# Mutating a helical minibinder against an actinomycete ASCH domain protein

How can a small helical protein cover a surface that mixes hydrophobic groups with charges? The site on this target, an ASCH domain-containing protein from Actinomycetes, combined a helix bearing leucine, alanine and threonine with glycine-containing loops, glutamates and arginines. Burying nonpolar groups is generally favorable, but polar groups that lose their water need new partners.

All structures and effects described here came from computation, not from experiment.

Target sequence: MWPRIGALRTLALGTPGELRATLNTLVLAGVKTATAGRLAEYAEEGEELEQVGERLVLVDDNDALAGVVEITGVEVVRFGDVPWEFARAEGEGDRSIEEWRAGHSAYWARLGTPVDDDTPIVCLRLRLVSGGEGGVASGDLGT

Starting binder, 69 residues: RIMSSAEEQAKLRKRFVSLRKDYKSEGALEEFQELLRLYEKLPDSEERRIIIKIIRRFIEERKNEEEDV

In the starting model, binder helix 1 lay against target Thr25, Leu26, Leu28, Ala29 and Val31, while helix 3 met target Leu19, Thr22 and Leu26. Target Glu18 and Arg95 supplied nearby charges. Every mutation was made in the binder, and each variant was built on the best design so far.

## Arginine 57 to tyrosine

Our calculations indicated that arginine 57 to tyrosine strongly disfavored complex formation with the target. Binder Arg57, on helix 3, had been close to target Arg95, so removing its charge might have eased a repulsion. Instead, the variant could not be placed reliably on the target. The contacts did not explain this, and the starting design was kept.

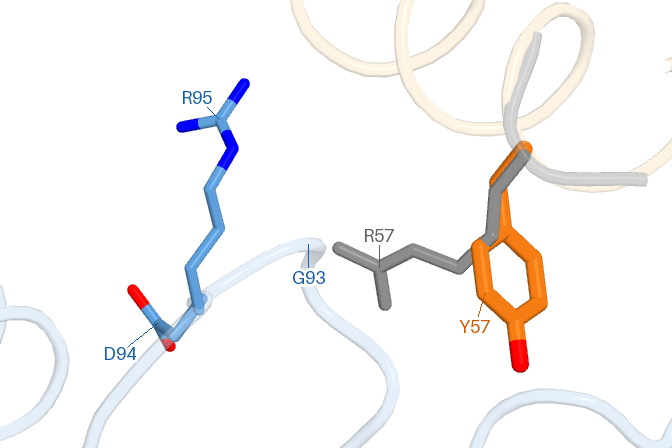
Arginine 57 to tyrosine laid onto the earlier pose, with the old side chain in gray, the new one in orange, and target Gly93, Asp94 and Arg95 in blue. Dashes in these pictures mark polar contacts in a single prediction; the description keeps to bonds found in a majority of the models.

## Arginine 13 to phenylalanine

Against the starting design, the arginine 13 to phenylalanine variant was predicted to bind far more weakly. Binder Arg13, on helix 1, had rested against target Thr25, and no dependable complex emerged after the swap. A rigid ring may be a poor substitute for a flexible chain that offers both packing and a charged tip. The mutation was dropped.

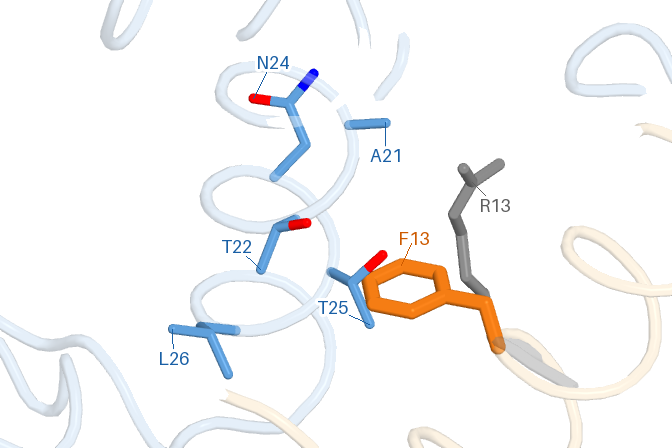
Arginine 13 to phenylalanine laid onto the earlier pose, with target Ala21, Thr22, Thr25 and Leu26.

## Lysine 53 to tyrosine

Once lysine 53 was changed to tyrosine, the binder was expected to hold the target much more loosely. Binder Lys53, on helix 3, had only grazed target Gly93 and Glu99, yet the variant had no well-defined binding mode. Positive charge near that glutamate may have mattered, or the ring may have fitted poorly. Lysine stayed.

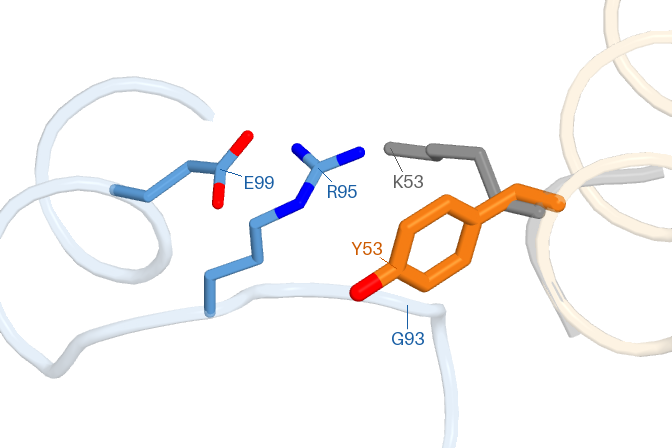
Lysine 53 to tyrosine laid onto the earlier pose, with target Gly93, Arg95 and Glu99.

## Glutamine 9 to histidine and lysine 53 to arginine

We flagged glutamine 9 to histidine with lysine 53 to arginine as probably much tighter than the starting design, going by the prediction. On helix 1, binder Gln9 had hydrogen-bonded to target Glu18, which His9 only brushed. Binder Arg53 lay against target Gly93 and formed a salt bridge with Glu99, although it also approached the positive Arg95.

Arginine's longer reach offered a plausible explanation, but neither mutation was tested alone. Both were carried forward in the new best design so far.

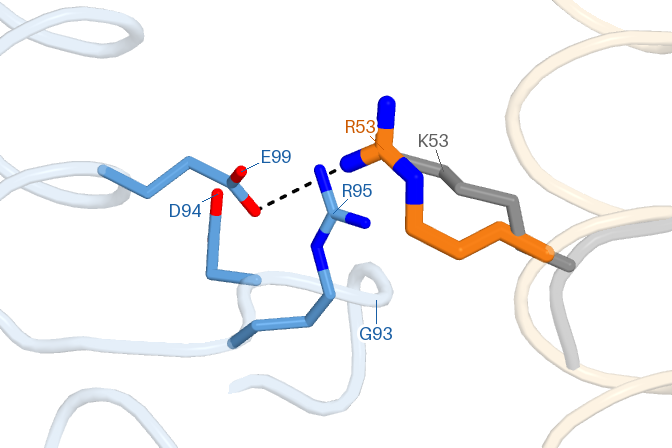
Lysine 53 to arginine, with target Gly93, Asp94, Arg95 and Glu99.

## Isoleucine 54 to valine

Following isoleucine 54 to valine, the target was predicted to be bound about as well as by the best design so far. The smaller helix 3 residue kept its contact with target Leu26 and added Glu92. Binder Arg53 gained a hydrogen bond to the backbone of target Glu92, while losing both the Glu99 salt bridge and its proximity to Arg95. These changes may have offset one another, and isoleucine was retained.

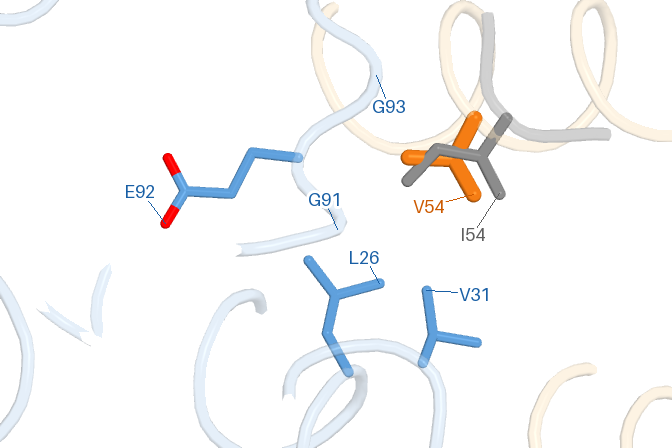
Isoleucine 54 to valine, with target Leu26, Val31 and Glu92.

## Phenylalanine 16 to valine

The calculations indicated that phenylalanine 16 to valine heavily disfavored the complex. From helix 1, binder Phe16 had spanned target Thr25, Leu26, Ala29 and Val31. With valine, the binder's position became uncertain, probably because the short side chain could not cover this largely hydrophobic patch. Phenylalanine was kept.

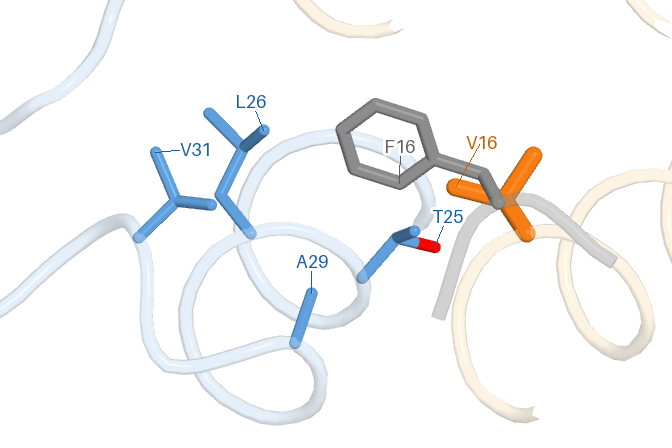
Phenylalanine 16 to valine, with target Thr25, Leu26, Ala29 and Val31.

## Glutamate 47 to lysine and isoleucine 50 to valine

Versus the best design so far, glutamate 47 to lysine with isoleucine 50 to valine gave far weaker modelled binding. Both original helix 3 residues had touched target Thr22, and binder Glu47 had also pressed against the like-charged target Glu18. Reversing that charge looked reasonable, but no trustworthy complex resulted. The loss could not be assigned to either mutation, and both were discarded.

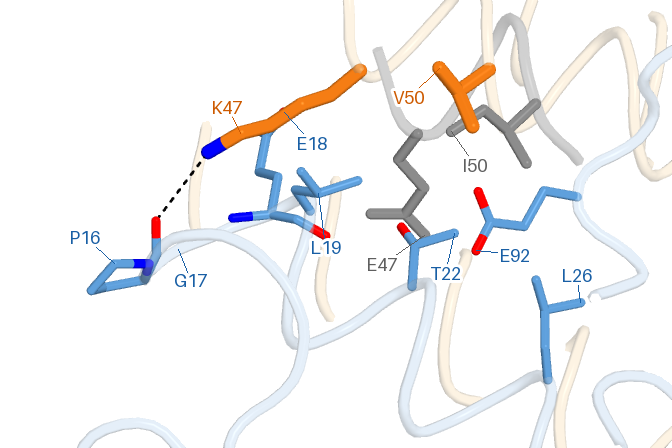
Glutamate 47 to lysine and isoleucine 50 to valine, with target Glu18, Leu19, Thr22, Leu26 and Glu92.

## Valine 17 to lysine

With valine 17 changed to lysine, the binder was predicted to grip the target far more loosely. Binder Val17, on helix 1, had sat against target Leu28 and Ala29, whereas the variant found no convincing placement. A charged amine was probably ill suited to these nonpolar neighbors. Valine remained.

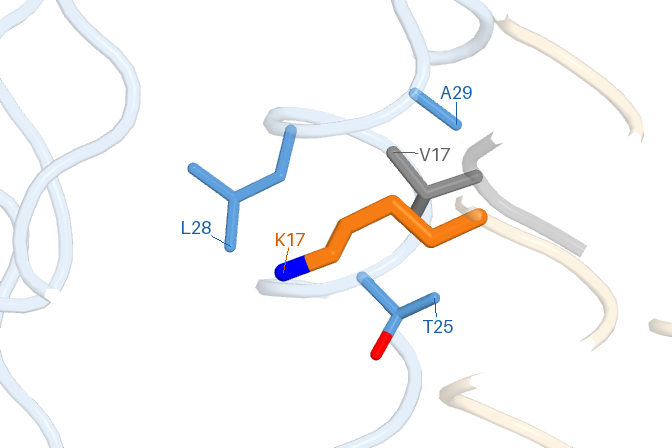
Valine 17 to lysine, with target Thr25, Leu28 and Ala29.

## Isoleucine 50 to glycine

The prediction flagged isoleucine 50 to glycine as probably far looser than the best design so far. Binder Ile50 had leaned on target Thr22, and without it the complex could not be modelled with confidence. Glycine removes the side chain and tends to destabilize helices, so either effect could have contributed. The variant was set aside.

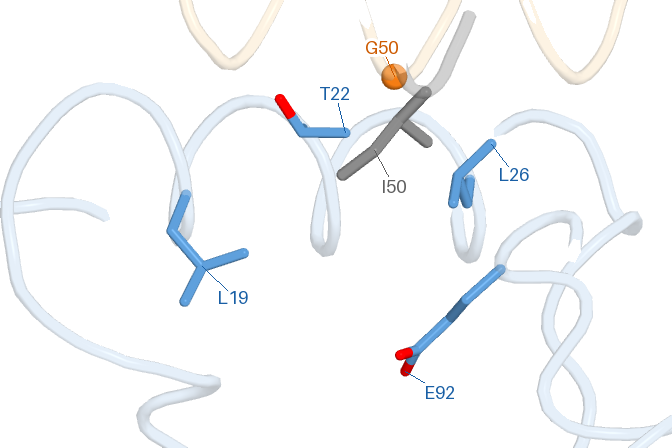
Isoleucine 50 to glycine, with target Leu19, Thr22, Leu26 and Glu92.

## Valine 17 to isoleucine

After valine 17 to isoleucine, the target was expected to be held about as well as before. Binder Ile17 preserved the contacts with target Leu28 and Ala29 and also reached Thr25. Its tolerance, unlike that of lysine, suggested that charge mattered more here than a little extra bulk. The added contact brought no clear benefit, and valine was kept.

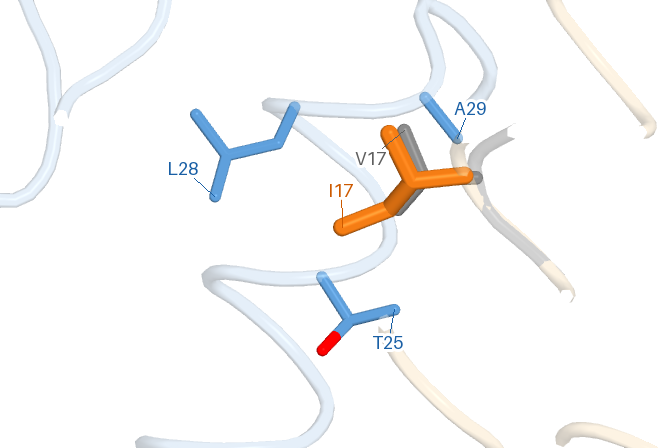
Valine 17 to isoleucine, with target Thr25, Leu28 and Ala29.

## Glutamate 47 to proline

Our calculations indicated that glutamate 47 to proline favored complex formation. The mutation removed a negative charge beside target Glu18, and the proline ring nestled against Glu18, Leu19 and Thr22. Target Glu18 also gained a hydrogen bond and packing from binder His9, plus a salt bridge with binder Arg13, while losing its hydrogen bond to binder Ser45. Elsewhere, binder Ile50 left target Thr22, and binder Arg53 was no longer close to target Arg95.

Proline is often tolerated in a helix's first turn, and this position lay at the start of helix 3. The gain plausibly came from exchanging repulsion at target Glu18 for complementary partners. This variant became the best design so far.

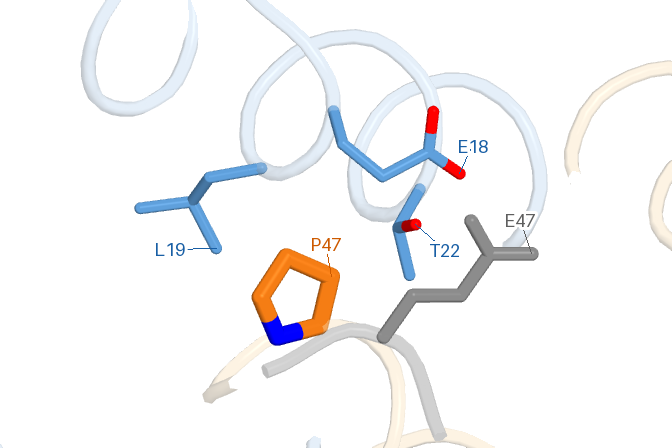
Glutamate 47 to proline, with target Glu18, Leu19 and Thr22.

## Arginine 13 to tyrosine and arginine 53 to glutamine

Compared with the best design so far, the variant combining arginine 13 to tyrosine and arginine 53 to glutamine was computed to bind much more weakly. Binder Arg13 had paired with target Glu18 while lying across Ala21 and Thr25. Binder Arg53 had by now been hydrogen-bonding to the backbone of target Glu92 and Gly93. Replacing both left no reliable bound arrangement, perhaps because two polar anchors were disturbed at once. Their separate effects were unresolved, and both arginines stayed.

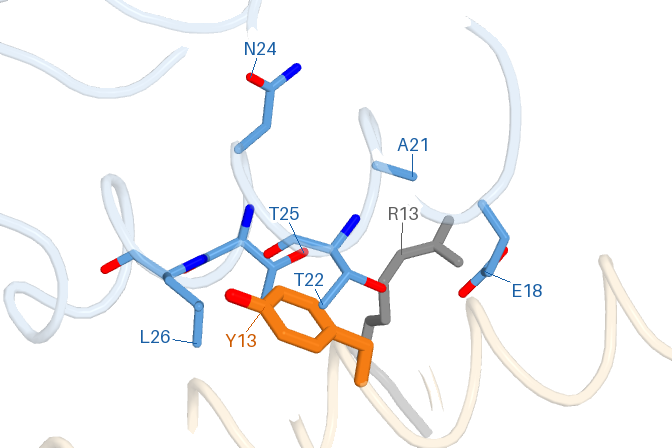
Arginine 13 to tyrosine laid onto the earlier pose, with target Glu18, Ala21, Thr22 and Thr25.

## Lysine 21 to glutamate and proline 47 to glycine

Once lysine 21 to glutamate and proline 47 to glycine were introduced, the binder was predicted to hold the target more loosely. Binder Lys21, on helix 1, had skimmed target Ser138, and Glu21 made no lasting contact. Binder Gly47 hardly reached target Glu18, Leu19 and Thr22, which proline had covered. Binder Glu46 gained contact with target Leu19, but binder Ile51 lost target Thr22.

Loss of the proline's packing was a plausible cause, although the charge reversal could not be excluded. Neither mutation was retained.

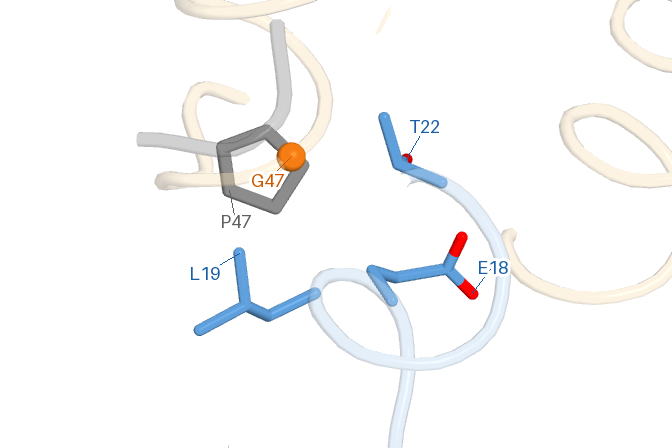
Proline 47 to glycine, with target Glu18, Leu19 and Thr22.

## Arginine 13 to leucine and arginine 20 to tyrosine

Modelling flagged arginine 13 to leucine with arginine 20 to tyrosine as probably much looser than the best design so far. Binder Leu13 touched target Thr22 and Thr25 but could not replace the salt bridge to Glu18. Further along helix 1, binder Tyr20 kept target Val31 and lost Ala29. Binder Phe16 also lost target Ala29, and binder His9 let go of target Glu18.

The result fitted a need for arginine at position 13, though the second mutation may have shared the blame. The pair was dropped.

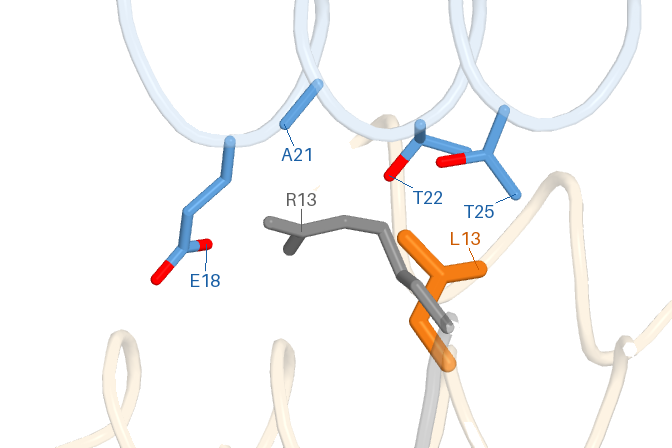
Arginine 13 to leucine, with target Glu18, Ala21, Thr22 and Thr25.

## Isoleucine 51 to methionine

Following isoleucine 51 to methionine, the target was predicted to be bound better than by the best design so far. Both side chains met target Thr22 from helix 3, so the contacts alone did not explain the gain. Methionine, being unbranched and flexible, may have fitted that surface or its own helix more comfortably. The mutation was carried forward.

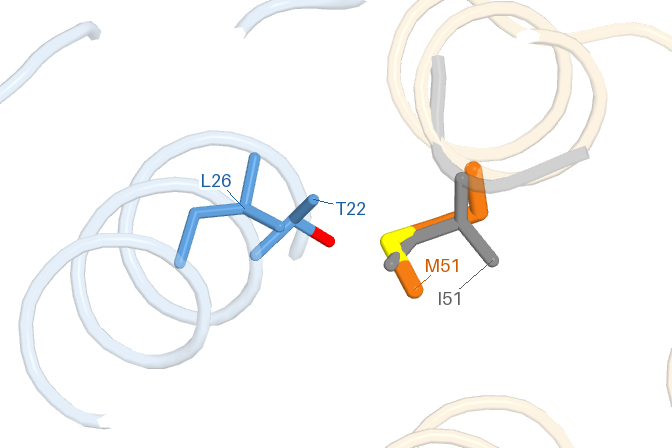
Isoleucine 51 to methionine, with target Thr22 and Leu26.

## Arginine 57 to tyrosine on the updated design

This time, our calculations indicated that arginine 57 to tyrosine was roughly neutral toward complex formation. Binder Arg57 had made only glancing contact with target Val31, and Tyr57 had no consistent partner, while binder Ile54 gained target Gly93. The same mutation had been very costly in the starting design, so its effect apparently depended on the rest of the interface. It was not adopted.

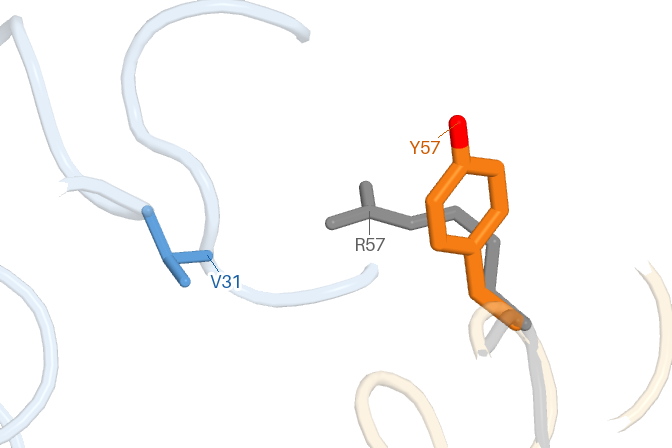
Arginine 57 to tyrosine, with target Val31.

## Valine 17 to tyrosine and arginine 57 to tyrosine

Set against the best design so far, valine 17 to tyrosine with arginine 57 to tyrosine gave about the same predicted binding. Binder Val17 had by this stage only brushed target Thr25. Binder Tyr17 reached target Leu28, Ala29 and Gly132 and hydrogen-bonded to the Gly132 backbone, while binder Tyr57 again found no stable partner. Binder Ile54 gained target Gly93, but binder Arg13 lost target Thr25. The wider reach gave no net advantage, and neither mutation was kept.

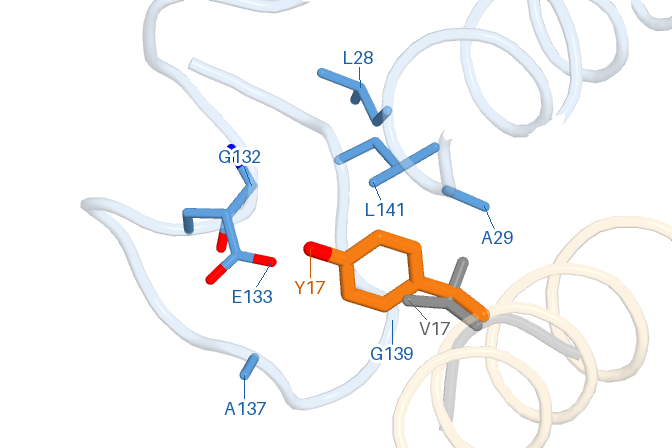
Valine 17 to tyrosine, with target Leu28, Ala29, Gly132 and Glu133.

## Glutamate 66 to isoleucine

With glutamate 66 changed to isoleucine, the binder was expected to bind the target much as before. Neither residue made persistent contact with the target from this position late in helix 3, which probably accounted for the indifference. Glutamate was retained.

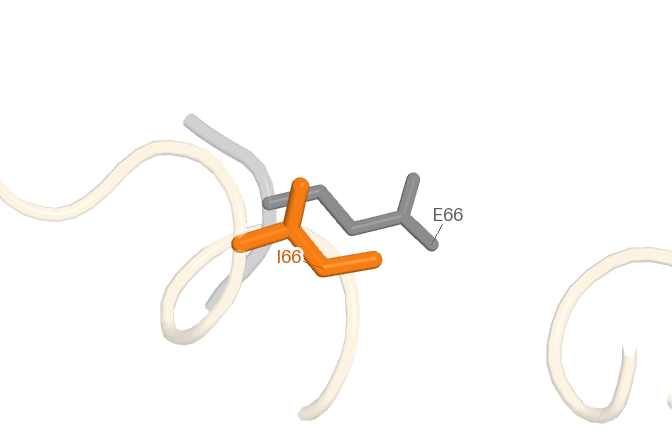
Glutamate 66 to isoleucine, with no target residue near enough to be drawn.

## The resulting design

The best design overall carried glutamine 9 to histidine, glutamate 47 to proline, isoleucine 51 to methionine and lysine 53 to arginine. It was predicted to bind far better than the starting design, and its interface was modelled with confidence.

Final binder sequence: RIMSSAEEHAKLRKRFVSLRKDYKSEGALEEFQELLRLYEKLPDSEPRRIMIRIIRRFIEERKNEEEDV

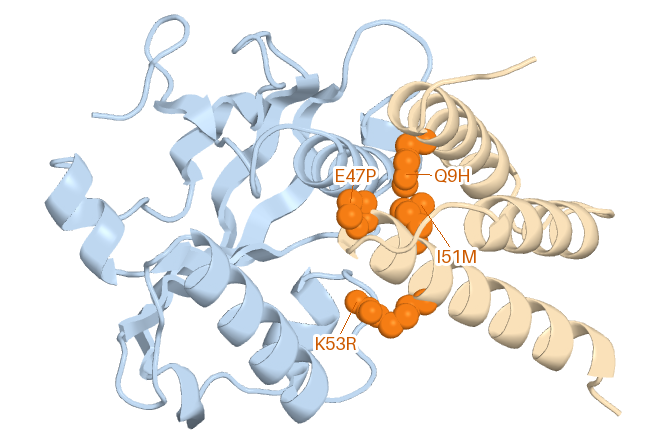
The whole final complex, with the target in pale blue, the binder in pale orange and the side chains that differ from the start as orange spheres.

## What this target wants from a binder

The predictions favored a hydrophobic center flanked by polar anchors. In the center, a large ring at binder position 16 and an aliphatic residue at 54, either isoleucine or valine, covered target Leu26. In the final model, binder Phe16, Arg20, Ile54 and Phe58 all met target Val31. Methionine was preferred to isoleucine at binder position 51, against target Thr22, and binder Ile50, which ended against target Glu92, could not be reduced to glycine.

On one flank, the favored arrangement gave target Glu18 a salt bridge from binder Arg13, a hydrogen bond from His9 and an uncharged packing partner in Pro47. Beside them, binder Glu46 touched target Leu19 and paired with target Arg110. On the other flank, binder Arg53 supplied a long hydrogen-bond donor for the backbone of target Glu92 and Gly93, although its benefit was never separated from that of binder His9.

The predictions argued against replacing binder Arg13 with hydrophobic or aromatic residues, shrinking Phe16 or Ile50, and placing lysine at 17 or tyrosine at 53. Larger uncharged residues at 17 and isoleucine at 66 offered no clear gain, and tyrosine at 57 was tolerated only after other parts of the interface had changed.